Biochemist: The target is a DNA-entry nuclease from Brevibacillus, possibly just one domain of it, and the binder is a 79-residue minibinder.

Target sequence: MMFHPDFHPNQGKPFSDEETAYLCKFYATDTLKSLSLALGRLEKSLEYRIKYLKKKALFDYYRAKWDRQMNA

Starting binder: NNKEISKMIDSLESIDSFKIFQEFLKKYREKAKKGELDPEKLIKEFKEEYGDELTPEQLEAIAYVADRALLFMKFKAKN

The two are predicted to dock like this:
Amino acid sequence: MMFHPDFHPNQGKPFSDEETAYLCKFYATDTLKSLSLALGRLEKSLEYRIKYLKKKALFDYYRAKWDRQMNA
Amino acid sequence: NNKEISKMIDSLESIDSFKIFQEFLKKYREKAKKGELDPEKLIKEFKEEYGDELTPEQLEAIAYVADRALLFMKFKAKN
């Protein structure tokens, strides 16, 4: 889906820790379109975020963060 | 399944369905801000108000995305 300011209101803003945790938790199970609409960001931006987190070895840290905080 | 969910979400890309979805999010945020949010009641009211203006597929897509957004907001509230 192309950029639309009403569908992607958070596009261009820094990712929060909460957004990153949500993204990492549901990346394997939710469609990229669903994640895009839930977070208000382009699909490509989410893919770049995931690629960056995996390169820095932070993907598993944020995925676990979701579980820790939802289960606390 | 993922194919059906993806097709359902694609139906939201029309301008008319988007305006209805934005009205839902606006009302959701207002209720949350006042501490009056009841997600199940809000989804029911939304379906009753706009169900005739949307295809069943579009209504299902809105409900699905709303449920995912609610899950994210629940996580934010815990932090």
């Amino acid at each position: 889906m192309m950029f639309h300011p009403d569908f992607h209101p958070n596009q261009g803003k820094p990712f929060s820790d909460e957004e990153t945790a949500y993204l990492c938790k549901f990346y394997a199970t939710d469609t990229l379109k669903s994640l895009s609409l839930a977070l208000g960001r382009l699909e490509k931006s989410l893919e770049y975020r995931i690629k960056y987190l995996k390169k820095k070895a932070l993907f598993d840290y944020y995925r676990a963060k979701w579980d820790r905080q939802m289960n606390a | 399944n993922n194919k059906e969910i993806s097709k359902m979400i694609d139906s939201l890309e029309s301008i008319d369905s988007f305006k209805i979805f934005q009205e839902f999010l606006k009302k959701y945020r207002e209720k949350a801000k006042k501490g009056e949010l009841d997600p199940e009641k809000l989804i029911k009211e939304f379906k009753e108000e706009y169900g005739d203006e949307l295809t069943p597929e579009q209504l299902e897509a809105i409900a699905y995305v709303a449920d995912r957004a609610l899950l994210f907001m629940k996580f934010k509230a815990k932090n």

What is the site like?

Structural biologist: It spans target helices bearing E18, Y22, K33, L37, W66 and Q69, and loops bearing H4, D6, F7 and D30. No binder here has been made or assayed; all structures and outcomes are computed.

Biochemist: The first trial is L12→H, in binder helix 1. What does the leucine touch?

Structural biologist: The starting design has no reliable pose, so its contacts are unknown. The variant ranks about the same and is equally hard to place. The starting sequence stays as the baseline, the best design so far.

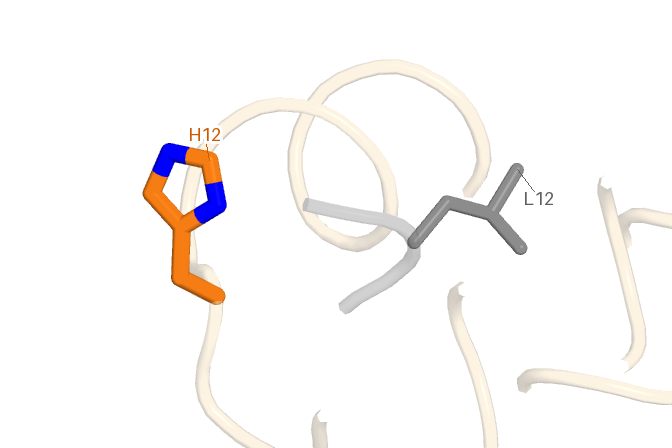
Binder L12→H, with no target residue near enough to draw; close-ups show old side chains in gray, new ones in orange and target residues in blue. Dashes in these pictures mark polar contacts in a single prediction; a bond that most other predictions lack is treated as absent in the text.

Biochemist: What about R68→Y, in binder helix 4?

Structural biologist: The arginine has no assignable partners either. This variant ranks lower and is dropped. Its pose is also uncertain, so contacts cannot explain why.

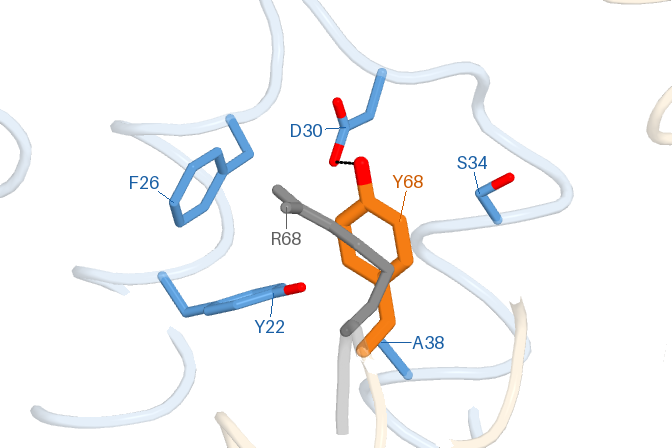
Binder R68→Y with target Y22, F26, D30, S34 and A38.

Biochemist: And N2→D/F18→E/Q22→R, across binder helices 1 and 2?

Structural biologist: Again, the original contacts are unknown. The ranking is essentially unchanged, no dependable pose emerges, and the baseline stays. That says little about any one substitution.

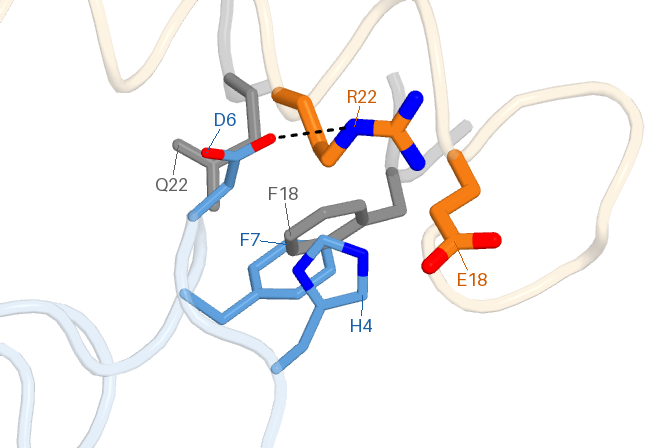
Binder F18→E/Q22→R with target H4, D6 and F7.

Biochemist: What happens with E13→F, in binder helix 1?

Structural biologist: The glutamate cannot be placed against the target. The variant ranks higher and becomes the baseline. It has a credible pose, with binder F13 against target M1 and F7. A large nonpolar ring probably suits those greasy side chains better than a carboxylate, which is costly to bury.

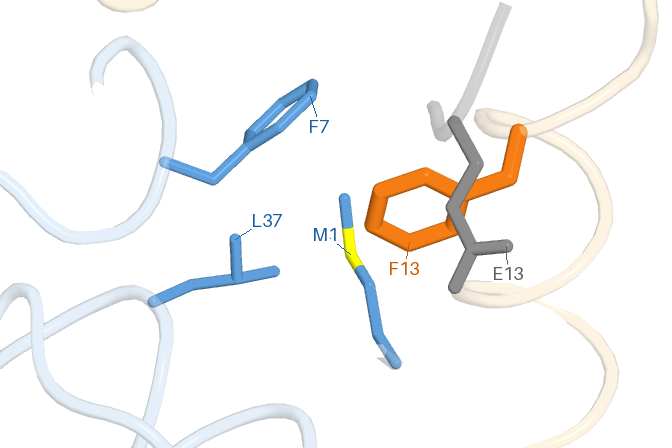
Binder E13→F with target M1, F7 and L37.

Biochemist: Then F13→V, at the same binder position?

Structural biologist: That replaces the ring resting on target M1 and F7. The design ranks far lower and loses its defined pose, so F13 stays. Being hydrophobic seems insufficient: valine is probably too short to cover that surface.

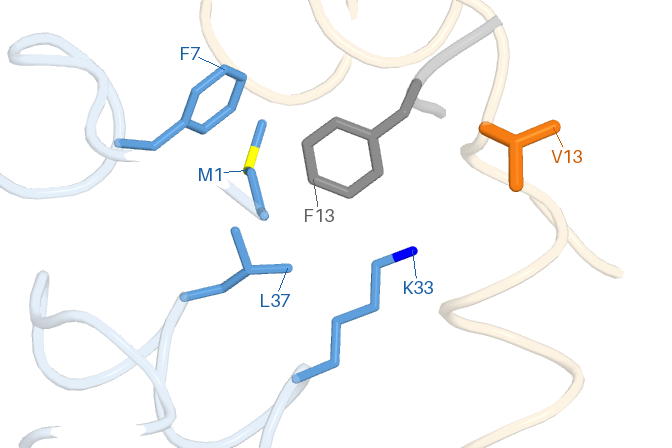
Binder F13→V with target M1, F7, K33 and L37.

Biochemist: How about K78→D, at the end of binder helix 4?

Structural biologist: The lysine lies against target M70 and hydrogen-bonds to its backbone. With aspartate, the binder is predicted to bind more weakly, so the lysine is kept. D78 finds no lasting partner, and binder K76 loses contact with target E18. Aspartate likely lacks both the reach and the hydrogen-bond donor needed here.

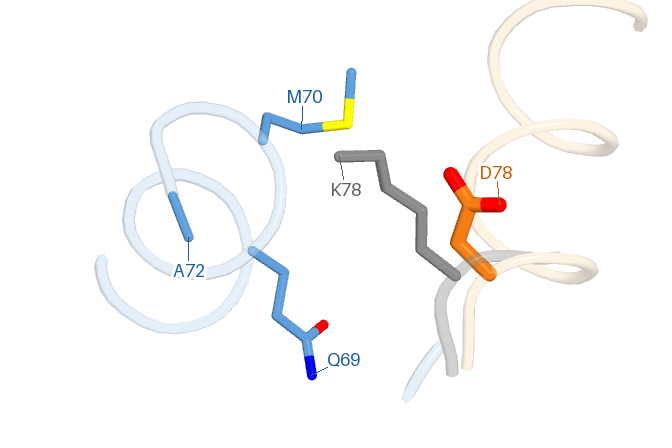
Binder K78→D with target Q69, M70 and A72.

Biochemist: What does N79→Q do at the binder's tip?

Structural biologist: This loop asparagine touches target E18 and Q69, hydrogen-bonding to the latter. The variant ranks level with the baseline and is not adopted. Glutamine keeps the same contacts, suggesting either amide serves. Binder R29 also gains a hydrogen bond to the backbone of target F7, without evident benefit.

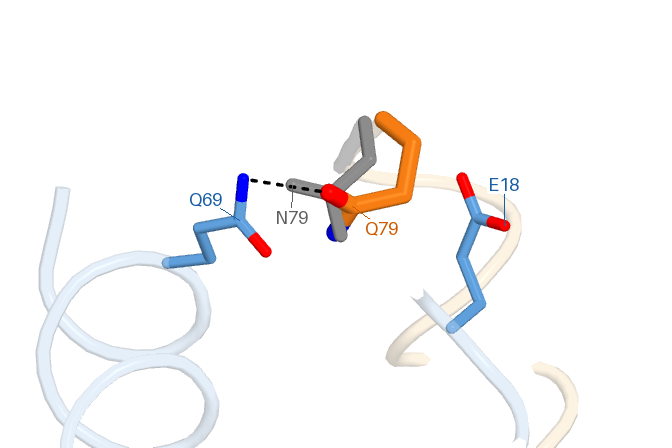
Binder N79→Q with target E18 and Q69.

Biochemist: And K26→R, in binder helix 2?

Structural biologist: The lysine has no persistent contact with the target. The ranking barely moves, and the baseline stands. Arginine finds no regular partner either, though binder S6 now meets target K33. Exchanging positive side chains outside the main contacts probably matters little.

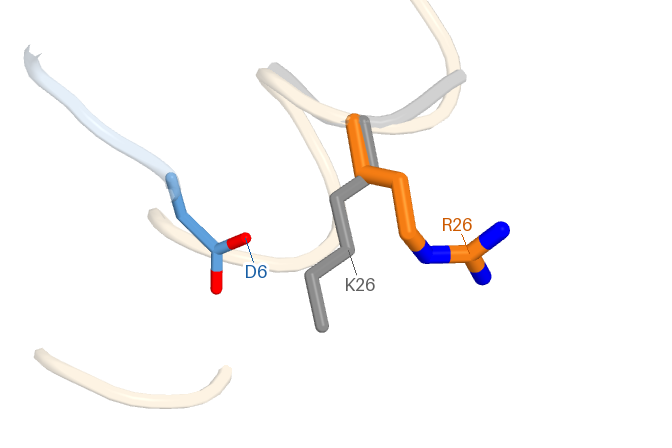
Binder K26→R with target D6.

Biochemist: What about D10→G, in binder helix 1?

Structural biologist: The aspartate sits against target K33 and forms a salt bridge with it. The variant ranks lower, so D10 remains. Glycine only grazes K33, and contacts shift: binder S6 gains target D30 and binder F13 gains K33, while binder N2 and I5 leave target T31, and binder R68 loses a backbone hydrogen bond to target Y22. The missing charge pair is a likely cause, and glycine may also loosen the helix.

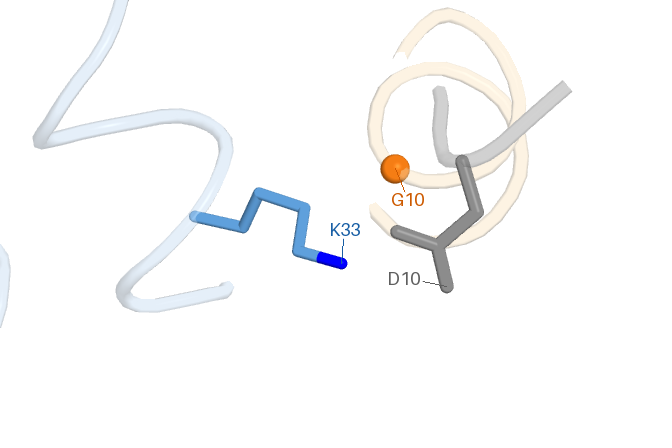
Binder D10→G with target K33.

Biochemist: How does the binder fare with F13→R/F18→Q/K78→N?

Structural biologist: Both phenylalanines touch target F7, with F13 also on target M1, while K78 holds target M70. The combination ranks far lower, has no trustworthy pose and is discarded. Making both rings polar plausibly strips the cover from F7, but the blame cannot be divided among the substitutions.

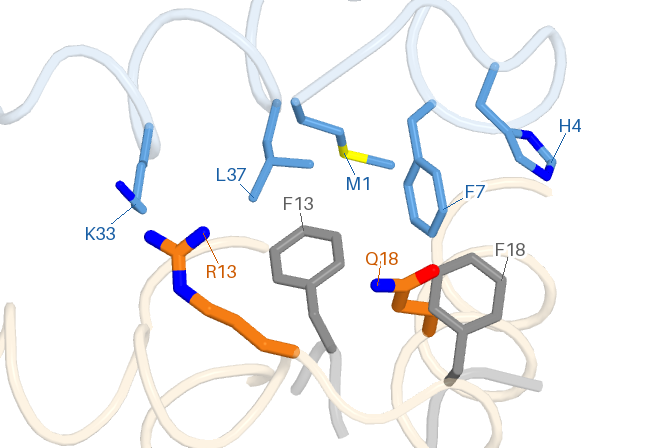
Binder F13→R/F18→Q with target M1, H4, F7, K33 and L37.

Biochemist: And F18→N alone, in binder helix 2?

Structural biologist: That ring leans on target F7. Predicted binding is weaker, so the baseline holds. Asparagine still touches F7, but a small amide probably covers it less well. Elsewhere, binder F13 and R68 gain packing on target K33 and Y22, respectively, while the contacts with target T31 and binder Q22's hydrogen bond to target D6 disappear.

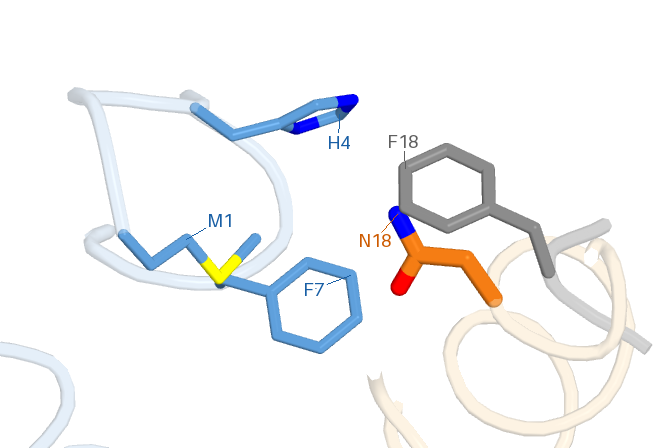
Binder F18→N with target M1, H4 and F7.

Biochemist: What about L25→I, further along that helix?

Structural biologist: The leucine also packs against target F7. This variant ranks far higher and takes over as the baseline. Isoleucine touches the same F7, and the only added contact is between binder S6 and target K33. Its branching may fit better, but the contacts do not explain so large a gain.

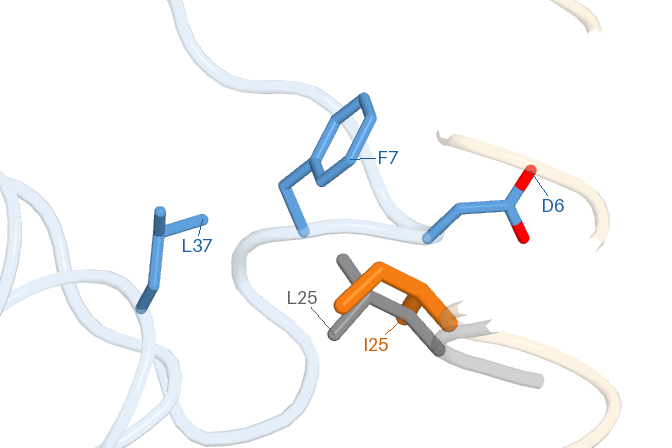
Binder L25→I with target D6, F7 and L37.

Biochemist: Then I25→Y, at that same position?

Structural biologist: The isoleucine's partner is target F7. Tyrosine ranks about the same, so I25 is carried forward. The ring touches target D6, F7 and L37 and hydrogen-bonds to the backbones of the latter two, while binder R29 and R68 rearrange their hydrogen bonds. More contacts need not mean a better design, perhaps because burying a hydroxyl offsets the gain.

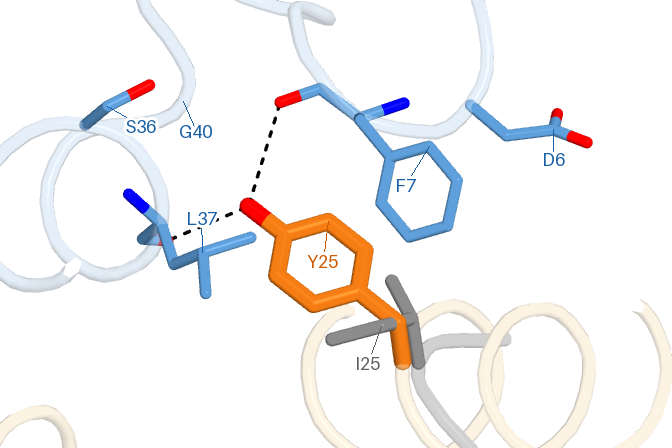
Binder I25→Y with target D6, F7, S36, L37 and G40.

Biochemist: What happens with Q22→K/A69→I/F75→Y?

Structural biologist: Binder Q22, in helix 2, hydrogen-bonds to target H4 and D6 and touches F7. In helix 4, binder A69 just brushes target A38, and binder F75 nestles among target E18, A21, W66, Q69 and M70. The new design is predicted to bind more tightly and becomes the baseline.

Binder K22 lies along target H4, D6 and F7 without the old hydrogen bonds, and binder I69 packs against target A38. Binder Y75 keeps the ring's contacts and adds a hydrogen bond to target Q69. Binder K78 trades packing on target M70 for a bond to the Q69 backbone, while binder Y64 and K76 lose target D30 and E18, respectively. Fuller packing and the new hydroxyl may help, but no substitution can be credited alone.

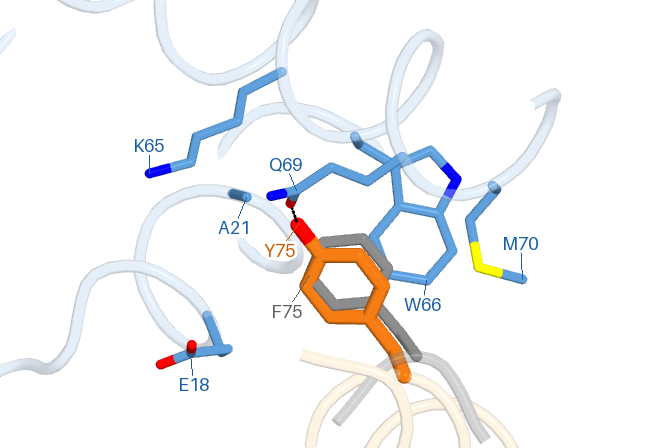
Binder F75→Y with target E18, A21, K65, W66, Q69 and M70.

Biochemist: And R29→N, in binder helix 2?

Structural biologist: The arginine rests on target P9 and hydrogen-bonds to the backbone of target L37. The variant ranks lower and is set aside. Asparagine only skims target D6 and P9, although binder K76 regains target E18. Arginine's long, flexible chain probably delivers a donor where asparagine cannot.

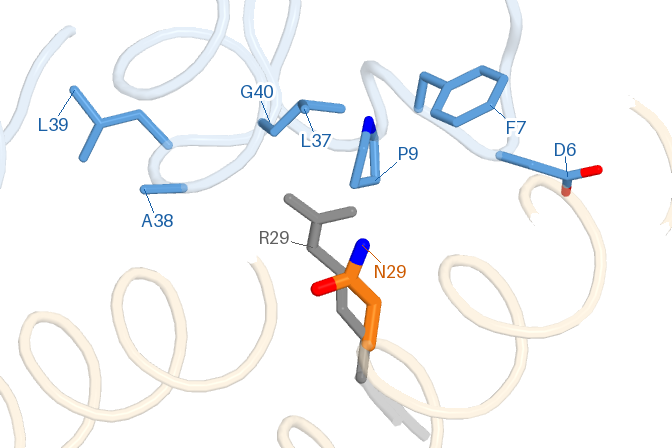
Binder R29→N with target D6, F7, P9, L37, A38, L39 and G40.

Biochemist: What about F21→Y/R29→Y/N79→S?

Structural biologist: Binder F21, in helix 2, touches target F7 and L37. Binder R29 spans target P9 and L37, and binder N79 meets target E18 and Q69. This design ranks far lower, leaving the baseline in place.

Binder Y21 retains only F7, Y29 makes glancing contact with target L37 through G40, and S79 retains only E18. Binder Y75 loses its hydrogen bond to target Q69, and a new salt bridge from binder K22 to target D6 does not rescue the design. The losses probably add up, though their shares are unknown.

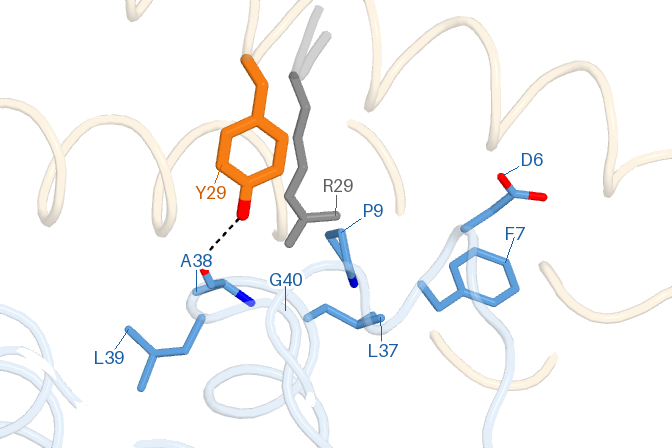
Binder R29→Y with target D6, F7, P9, L37, A38, L39 and G40.

Biochemist: Which design is best overall?

Structural biologist: The one carrying E13→F/Q22→K/L25→I/A69→I/F75→Y. It ranks far higher than the start, and its interface is predicted with confidence.

Its sequence: NNKEISKMIDSLFSIDSFKIFKEFIKKYREKAKKGELDPEKLIKEFKEEYGDELTPEQLEAIAYVADRILLFMKYKAKN

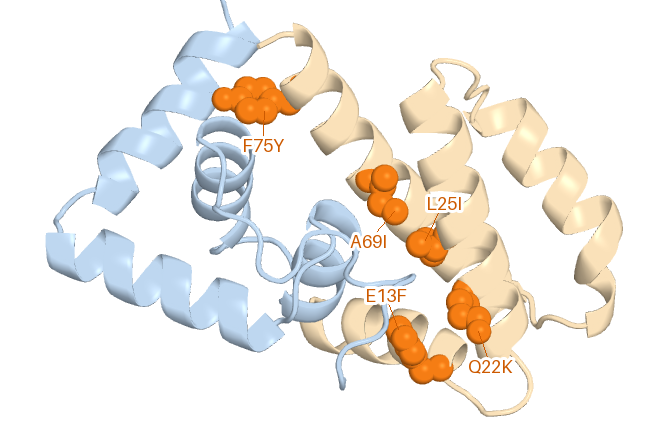
The final complex, with the target pale blue, the binder pale orange and side chains that differ from the start as orange spheres.

Biochemist: So what does this target want from a binder?

Structural biologist: The predictions favor a hydrophobic cluster around target F7: phenylalanines at binder 13, 18 and 21, with isoleucine or tyrosine at 25. Binder helix 4 supplies another patch, with I69 on target A38, L71 and F72 against target Y22, and Y75 beside target W66 and M70, though none of these was varied alone.

Around those patches, they favor specific polar partners: binder D10 for target K33, binder R68 for target D30, and binder R29 and K78 as long donors to the target backbone. Either asparagine or glutamine at binder 79 suits target Q69.

They disfavor shrinking the rings at binder 13 and 18 or making them polar, and likewise glycine at 10, asparagine at 29, tyrosine at 68 and aspartate at 78. Fit appears to matter more than simply adding contacts.